Reshaping an antibody Fv against a BetR N-terminal domain protein

The target, a BetR N-terminal domain-containing transcription regulator from Bifidobacterium: MNYLSLNKLAVSNIRALLGARRESIEALAGATKIPLSTLKRRLLNKSPFTLEEIEQIAKHFAVAASDLISPSIAIPALAEGKVA

The starting antibody Fv: VH: QVQLQQSDAELVKPGASVKISCKASGYIFTLDSMHWAKQKPEQGLEWIGYIYPYSGLTKYNEKFKGKATLTADKSSSTAYMQLNSLTSEDSAVYFCKRHMEKHWGQGTTLTVSS VL: DIQMTQSPASLSVSVGETVTITCRASENIYGSVAWYQQKQGKSPQLLVYAAKKLEDGVPSRFSGSGSGTQYSLKINSLQSEDFGSYYCQHYYGGIETFGGGTRLEIK

Modelled complex:
């Protein structure tokens, strides 16, 4: 698996978490201190997340960083159409 | 359908401890945090803290550190809140709820009386 | 910690009136605000989330607004079933902090 595949998983998992937590991209940017424009580019698959960004987002959602880049983690119900 | 079923009302003496349960059904218990709130009669809601059942990670309102301990049992889909060193100020209704979901427990009334 | 200051603490109003309840956050919470209604002896019920999004099944006479640190819940043409207590809550940063509440009573 290359980093582009992991980045697509991260985008998918982060969007699912935003939906499940009823959280906006703006609130995520504010809480993680990732600039909003940067975060939007990440979530559009226009640039890859850094490892530090993944760590901060995982801490924010209270999941393991490995969960954000895993297809088989405990976010299956979040994929049921709660993507924001 | 999602349900959060809390344990029955408790009557206890000052200085004791109590453990209130919240059994979840109708969703994957490990997916999101479980929150607890306190409400004294004729008063507002206070947030106590949360637990993520998947990892056991907790976060507490500073006011409740040392007073409340949150745990979860993944195998029984049950969250617990232990309250220690009870005083009359702990007499309240305690709710469990999912993070940012409409589903609340029915509440557990705790009465601390000498 | 981010505090929520809710006002007024109580209102005495008549059916058919329009009511506005406000909450101020001590810091920017980026619209991460929910509003709850609580009837006596019942669990709170979610009305509004994300500052202005109406929960399914909630009458359209309820509306939320605001941004930054200032938020409001408006109830148009108040009905008899709308009396009770109302709470704002922020959920910025994954926690859930409540305002002090507003008791809405029949005049």
């Amino acid at each position: 698996m290359n980093y582009l595949s992991l980045n697509k998983l991260a985008v998918s998992n982060i969007r699912a978490l935003l939906g499940a937590r009823r959280e906006s991209i703006e609130a995520l940017a504010g809480a993680t201190k990732i600039p909003l424009s940067t975060l939007k580019r990440r979530l559009l698959n226009k640039s890859p997340f850094t490892l530090e960004e993944i760590e901060q987002i995982a801490k924010h959602f209270a999941v393991a960083a490995s969960d954000l880049i895993s297809p088989s983690i405990a976010i299956p119900a979040l994929a049921e159409g709660k993507v924001a | 359908q999602v349900q959060l079923q809390q344990s029955d009302a408790e009557l206890v003496k000052p200085g004791a401890s109590v453990k209130i349960s919240c059994k979840a059904s109708g969703y994957i218990f490990t997916l999101d945090s479980m929150h607890w709130a306190k409400q004294k009669p004729e008063q507002g809601l206070e947030w106590i803290g949360y637990i993520y059942p998947y990892s056991g990670l907790t976060k507490y309102n500073e006011k409740f550190k040392g007073k409340a301990t949150l745990t979860a049992d993944k195998s029984s889909s049950t969250a617990y809140m232990q309250l220690n060193s009870l005083t009359s100020e702990d007499s309240a209704v305690y709710f469990c709820k999912r993070h940012m979901e409409k589903h609340w427990g029915q509440g557990t009334t705790l009465t601390v009386s000498s | 910690d981010i505090q929520m200051t809710q006002s007024p603490a109580s209102l005495s109003v008549s059916v058919g009136e329009t009511v506005t309840i406000t909450c101020r956050a001590s810091e920017n919470i980026y619209g991460s605000v929910a509003w709850y209604q609580q009837k006596q002896g019942k669990s709170p019920q979610l009305l509004v989330y994300a500052a202005k999004k109406l929960e399914d099944g909630v009458p359209s006479r309820f509306s939320g607004s605001g941004s930054g640190t200032q938020y409001s819940l408006k109830i148009n043409s108040l009905q008899s079933e709308d009396f009770g207590s109302y709470y704002c809550q922020h959920y910025y940063g994954g926690i859930e902090t409540f305002g002090g509440g507003t008791r809405l009573e029949i005049k």

Every structure and binding change here was predicted by a computational model, and none was observed experimentally. Antibody residues are marked HC or LC, for heavy or light chain, and numbered sequentially along each chain; unmarked residues are the target's.

The site centred on helical Arg21 and the adjoining loop residue Arg22. HC Tyr52 and HC His99 lay against Arg21, while Arg22 formed salt bridges with HC Glu101 and LC Glu55. On one flank, LC Tyr30 and LC Tyr92 covered the helix bearing Ala27, Gly30 and Ala31. Elsewhere, the heavy chain reached Ala62, Pro76 and Ala77.

Variant 1. For HC Tyr54→Gly with LC Tyr92→Asp, the model computed far weaker binding than for the start. LC Tyr92 had rested on Ala27 and Ala31 and hydrogen-bonded to the target backbone, whereas HC Tyr54 had no stable contact. A carboxylate may suit that alanine surface poorly, but the variant could not be docked reliably, and neither mutation was tested alone.

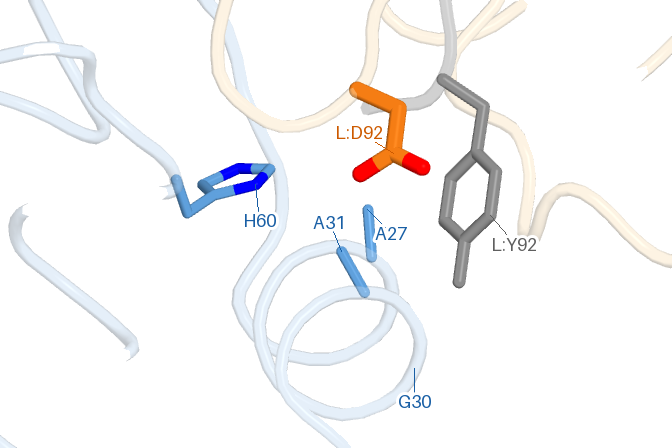
LC Tyr92→Asp beside Ala27, Gly30, Ala31 and His60, with the old side chain gray, the new one orange and target residues blue. Dashes in these pictures mark polar contacts in a single prediction; a bond that most other predictions lack is treated as absent in the text.

Variant 2. HC Tyr54→Ile with LC Tyr30→Leu left a weaker predicted binder. The LC tyrosine had spanned Glu26, Ala27 and Gly30; leucine reached only Ala27, and HC Ile54 merely grazed Asp67. A broad ring probably covered this shallow helix face better, though either mutation could have contributed.

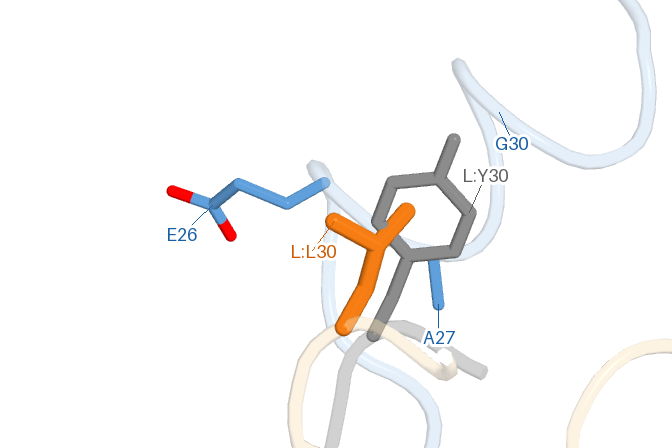
LC Tyr30→Leu beside Glu26, Ala27 and Gly30.

Variant 3. With HC Tyr52→Phe, the binder was predicted to outperform the start, and it became the working design. The ring stayed against Arg21 and Ala62 but lost its hydrogen bond to Arg21, which HC Asp32 now pressed against. The position apparently needed the ring more than the hydroxyl.

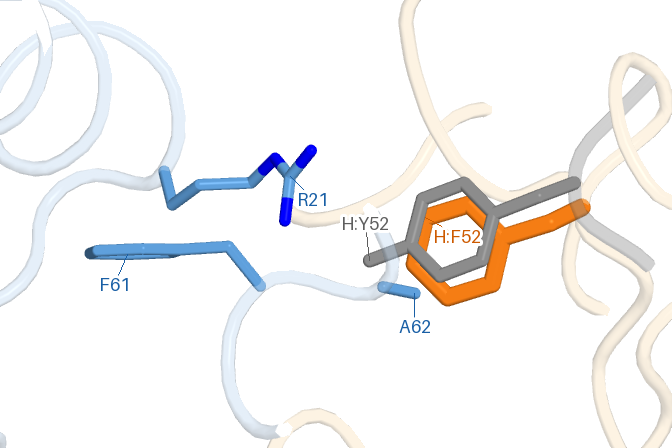
HC Tyr52→Phe beside Arg21, Phe61 and Ala62.

Variant 4. The calculation for HC Leu57→Ile gave weaker binding than the working design. Isoleucine sat against Ala62, which leucine had only brushed, but the antibody shifted. HC Asp32 and HC Phe52 lost their packing on Arg21, and LC Tyr30 lost a backbone hydrogen bond to Ser24. Those losses seemingly outweighed the local gain.

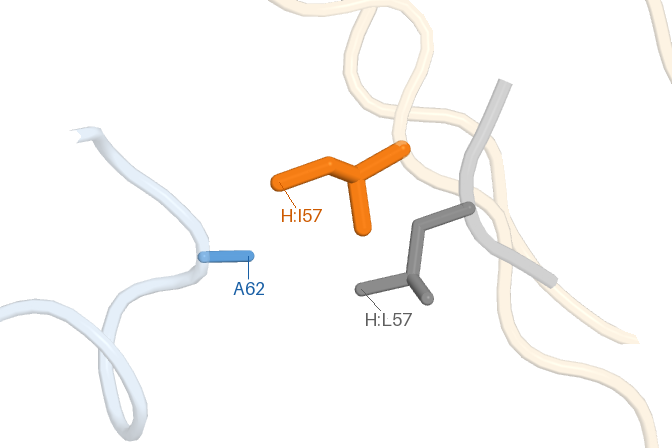
HC Leu57→Ile beside Ala62.

Variant 5. HC Asp32→Tyr together with HC Leu57→Ile made a stronger predicted binder, and both were kept. Tyrosine gave up the aspartate's salt bridge with Arg21 and lay on Ala20, while isoleucine again met Ala62. In the shifted complex, HC Phe52 left Arg21 for Leu17 and Val63, and HC Tyr54 also reached Val63, although LC Tyr91 stopped packing against Arg22. Since isoleucine alone had lost ground, the tyrosine made the difference in this pairing, perhaps by favoring a more hydrophobic fit.

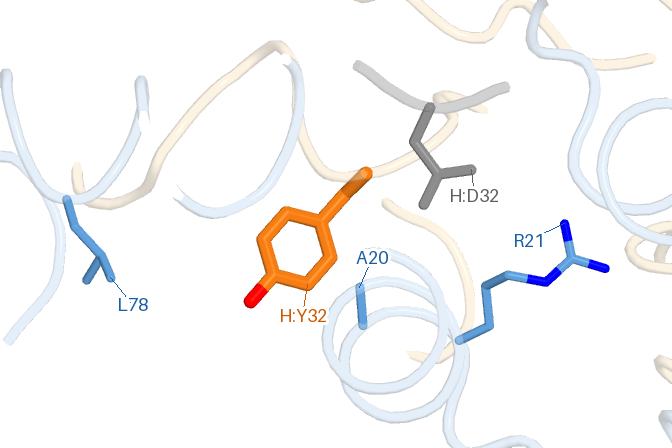
HC Asp32→Tyr beside Ala20, Arg21 and Leu78.

Variant 6. LC Ser32→Val fell far short of the working design in predicted binding. Valine packed against Ala27, which serine had scarcely reached, and HC Tyr50 met Ala62. However, HC Phe52 lost Leu17, HC Tyr54 lost Val63, and HC Ser55 lost its hydrogen bond to the Ala62 backbone. Extra bulk on the light-chain side may have levered the heavy chain out of place.

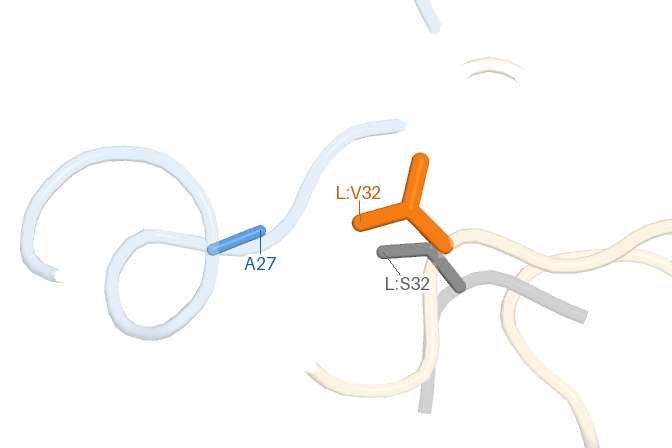
LC Ser32→Val beside Ala27.

Variant 7. Tighter binding was computed for HC Ile28→Phe with HC Ser33→Leu, and this became the working design. Phenylalanine lay against Glu80, where isoleucine had only skimmed Lys82 and Val83. Leucine packed on Arg21, which serine had not steadily touched, plausibly using the arginine's hydrocarbon stem. HC His99 gained a hydrogen bond to the Arg21 backbone, HC Tyr50 reached Ala62, and HC Ile57 reached Val63. The credit could not be divided between the mutations.

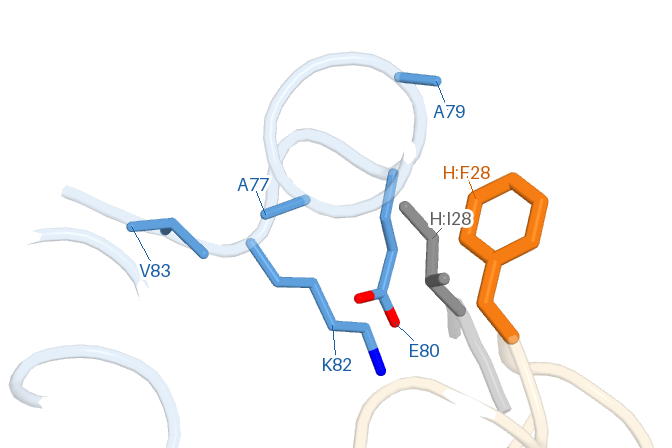
HC Ile28→Phe beside Ala77, Ala79, Glu80, Lys82 and Val83.

Variant 8. HC Leu31→Ile with HC Thr58→Ala left a binder predicted to be about equally good, so the working design stood. Isoleucine held Ala77 but lost Pro76, and HC position 58 had no lasting contact either way. A new hydrogen bond from HC Lys59 to the backbone of the target's Lys59 brought no evident net benefit.

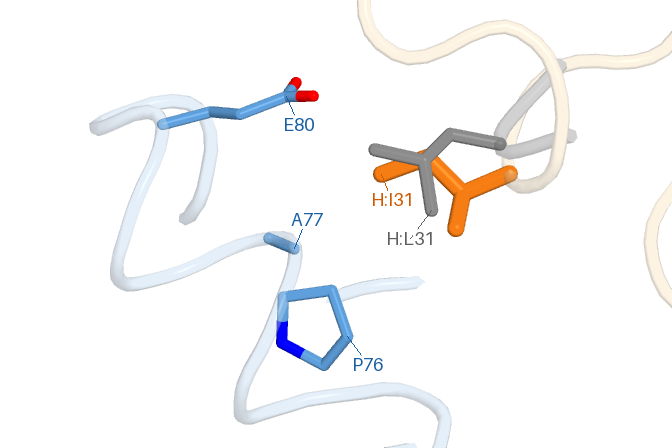
HC Leu31→Ile beside Pro76, Ala77 and Glu80.

Variant 9. Carrying HC Leu31→Ile and HC Glu101→Ser, the binder performed like the working design in the model, and neither mutation was adopted. This time isoleucine held Pro76 and lost Ala77. Serine gave up the salt bridge with Arg22 at little apparent cost, possibly because LC Glu55 still supplied a countercharge.

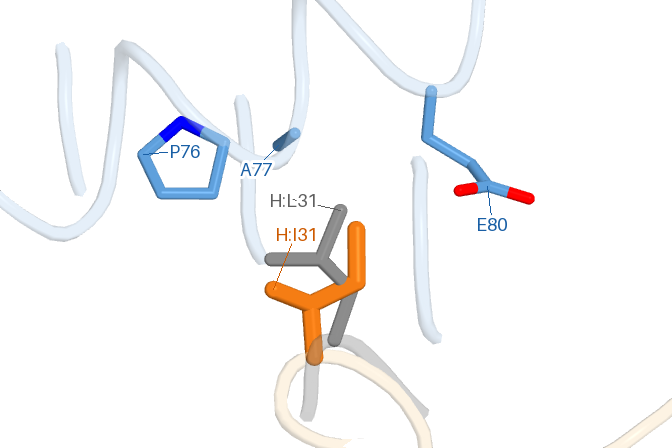
HC Leu31→Ile beside Pro76, Ala77 and Glu80.

Variant 10. For HC Leu33→Val with HC Phe52→Pro, computed binding weakened. Valine still touched Arg21, but proline kept only Ala62 from the ring's Leu17, Ala62 and Val63 patch. HC Tyr54 moved from Val63 to Ser72, and new contacts from HC Ser55 and HC Lys59 did not compensate. Uncovering that hydrophobic patch was a likely cause, though not an isolated one.

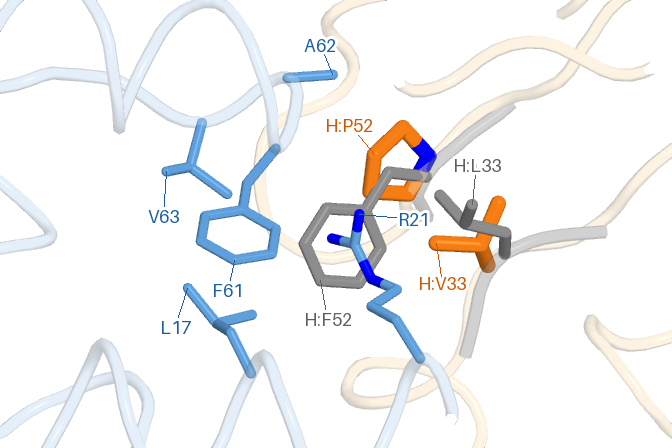
HC Phe52→Pro and HC Leu33→Val beside Leu17, Arg21, Ala62 and Val63.

Variant 11. HC Tyr27→Arg with LC Tyr91→Pro was predicted to make a weaker binder. Neither residue at HC position 27 held the target. Proline removed the hydrogen bond to the Arg22 backbone, and neighbouring LC Tyr92 let go of Ala27 and Gly30, suggesting that the rigid residue had distorted the loop.

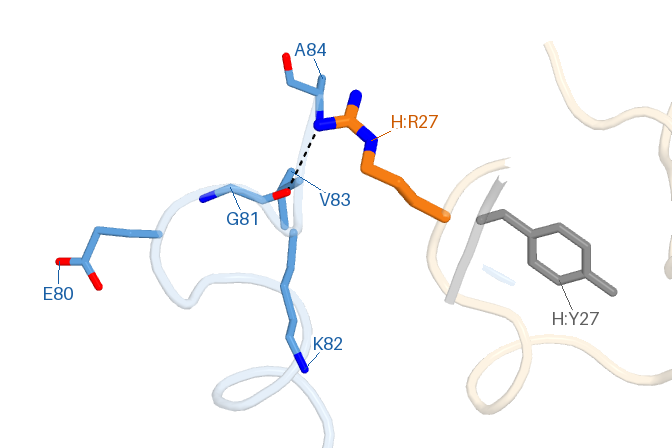
HC Tyr27→Arg beside the target's tail, from Glu80 to Ala84.

Variant 12. With LC Tyr91→Lys and LC Gly94→Val, the modelled binder badly underperformed the working design. Lysine lost the bond to Arg22 and only grazed Arg21 and Glu23, while valine pressed on Arg21, where glycine had just brushed His60. HC Leu31 traded Ala77 for Ala20, HC Tyr50 lost Ala62, and HC Ile57 lost Val63. Positive charge near the arginines, crowding, or both could have been responsible.

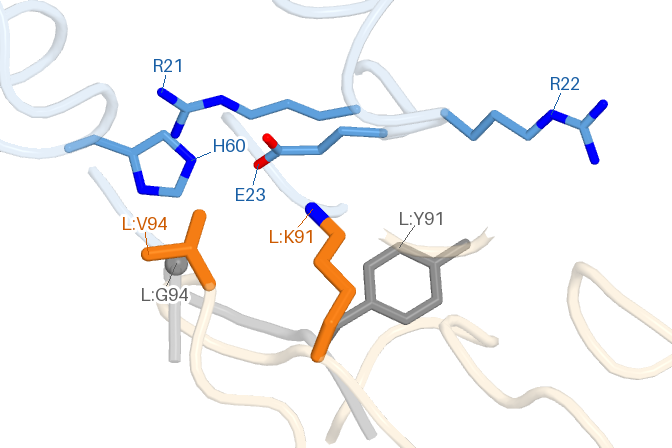
LC Tyr91→Lys and LC Gly94→Val beside Arg21, Arg22, Glu23 and His60.

Variant 13. The prediction for HC Ser55→Ile with HC Arg98→Tyr was far weaker binding. Serine had hydrogen-bonded to the Ala62 backbone, which an isoleucine side chain cannot do. HC Arg98 had no regular target contact but may have supported its own loop. With no dependable complex to inspect, the cause remained uncertain.

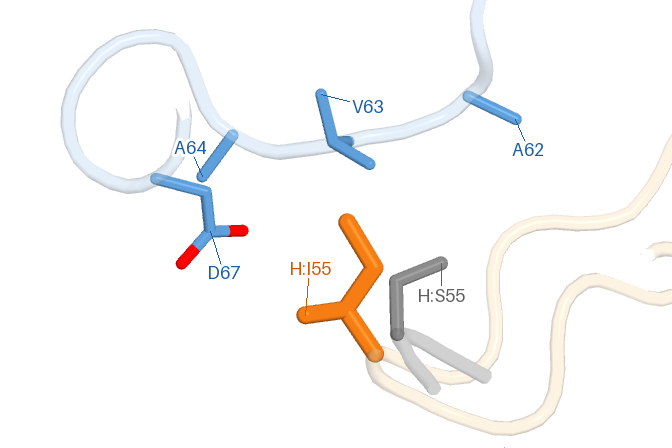
HC Ser55→Ile, laid onto the earlier design's pose, beside Ala62, Val63, Ala64 and Asp67.

Variant 14. HC Tyr32→His with LC Tyr92→Phe left predicted binding about as good as before, and the pair was set aside. Histidine still rested on Ala20. Phenylalanine covered Ala27, Gly30 and Ala31 without the tyrosine's hydrogen bonds to their backbone, so coverage seemed to matter more than those bonds.

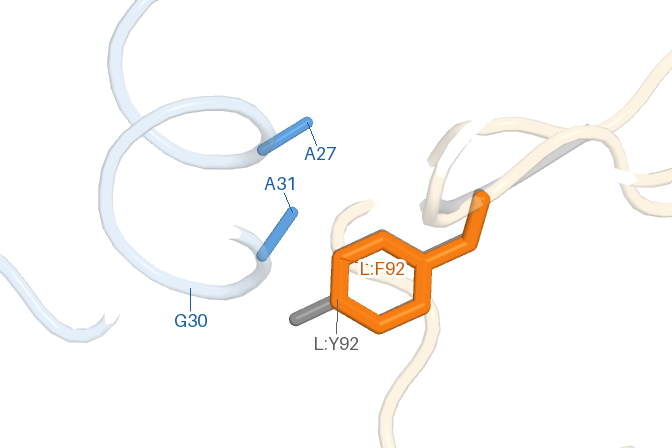
LC Tyr92→Phe beside Ala27, Gly30 and Ala31.

Variant 15. Given LC Tyr91→Ser and LC Gly93→Asp, the binder roughly matched the working design in the model and did not replace it. Serine lost the bond to Arg22, while aspartate packed against Ala31 and His60, which glycine had hardly touched, and hydrogen-bonded to His60. Either gain offset loss, or the tyrosine's bond mattered little.

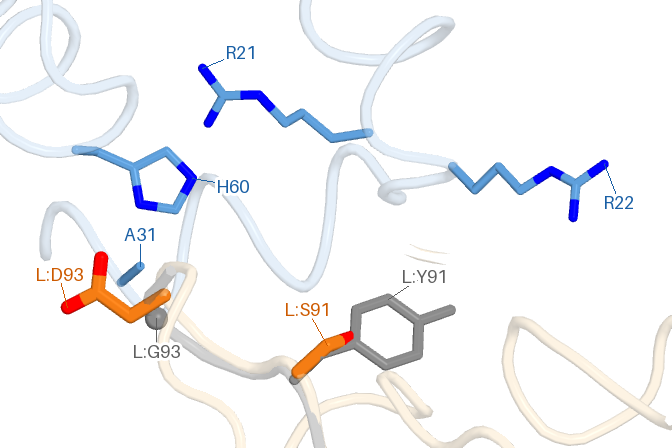
LC Gly93→Asp and LC Tyr91→Ser beside Arg21, Arg22, Ala31 and His60.

Variant 16. For LC Tyr92→Leu alone, computed binding was essentially unaltered, and the tyrosine stayed. Leucine retained Ala27 and Ala31 but lost Gly30 and the backbone hydrogen bonds, while LC Tyr30 slipped off Glu26. A sizeable nonpolar side chain apparently sufficed here.

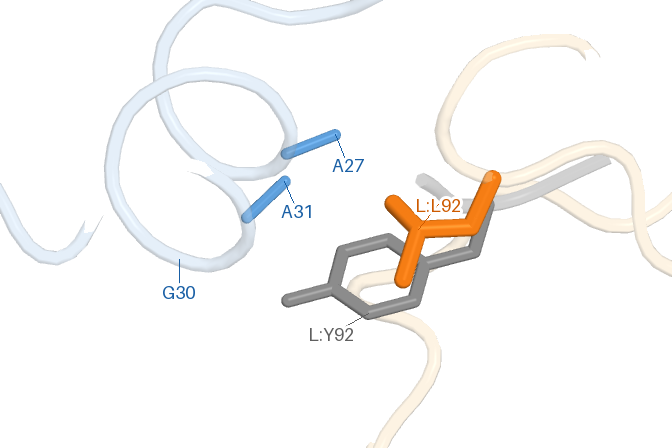
LC Tyr92→Leu beside Ala27, Gly30 and Ala31.

The best design overall was variant 7, predicted to bind far better than the start, with a confidently modelled interface. It carried HC Ile28→Phe, Asp32→Tyr, Ser33→Leu, Tyr52→Phe and Leu57→Ile, and an unchanged light chain.

Its sequence: VH: QVQLQQSDAELVKPGASVKISCKASGYFFTLYLMHWAKQKPEQGLEWIGYIFPYSGITKYNEKFKGKATLTADKSSSTAYMQLNSLTSEDSAVYFCKRHMEKHWGQGTTLTVSS VL: DIQMTQSPASLSVSVGETVTITCRASENIYGSVAWYQQKQGKSPQLLVYAAKKLEDGVPSRFSGSGSGTQYSLKINSLQSEDFGSYYCQHYYGGIETFGGGTRLEIK

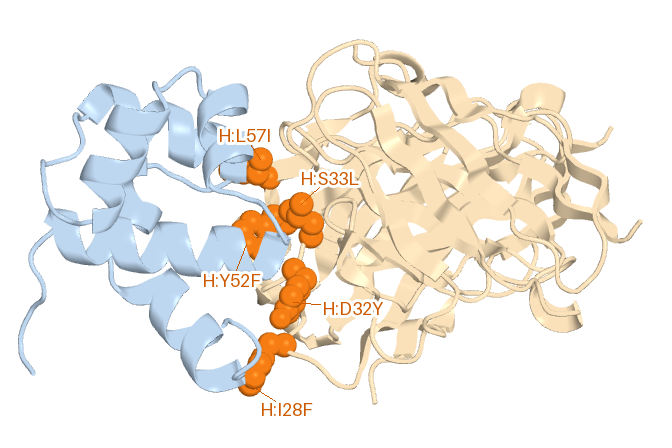
The whole final complex, with the target pale blue, the binder pale orange and side chains that differ from the start as orange spheres.

What the predictions favored was hydrophobic coverage around the two arginines. On the heavy chain, that meant Phe52 over the target's Leu17, Ala62 and Val63, a ring at HC 32 on Ala20, HC Leu33 on Arg21, HC Phe28 on Glu80, and leucine or isoleucine at HC 31 near Pro76 and Ala77. HC Ile57 was favorable only in company with HC Tyr32. On the light chain, the best design kept LC Tyr30, and LC 92 accepted tyrosine, phenylalanine or leucine.

Polar anchors remained from HC Tyr54 to Asp67, HC Ser55 to Ala62, HC His99 to Arg21, and HC Met100 and LC Glu55 to Arg22, while the HC Glu101 salt bridge looked dispensable. The predictions argued against enlarging LC Ser32 to valine. Less directly, because the mutations came in pairs, they disfavored proline at HC 52 or LC 91, lysine at LC 91, aspartate at LC 92, and branched bulk at HC 55 or LC 94. Above all, they favored new contacts that left the heavy chain seated on the Ala62 and Val63 loop.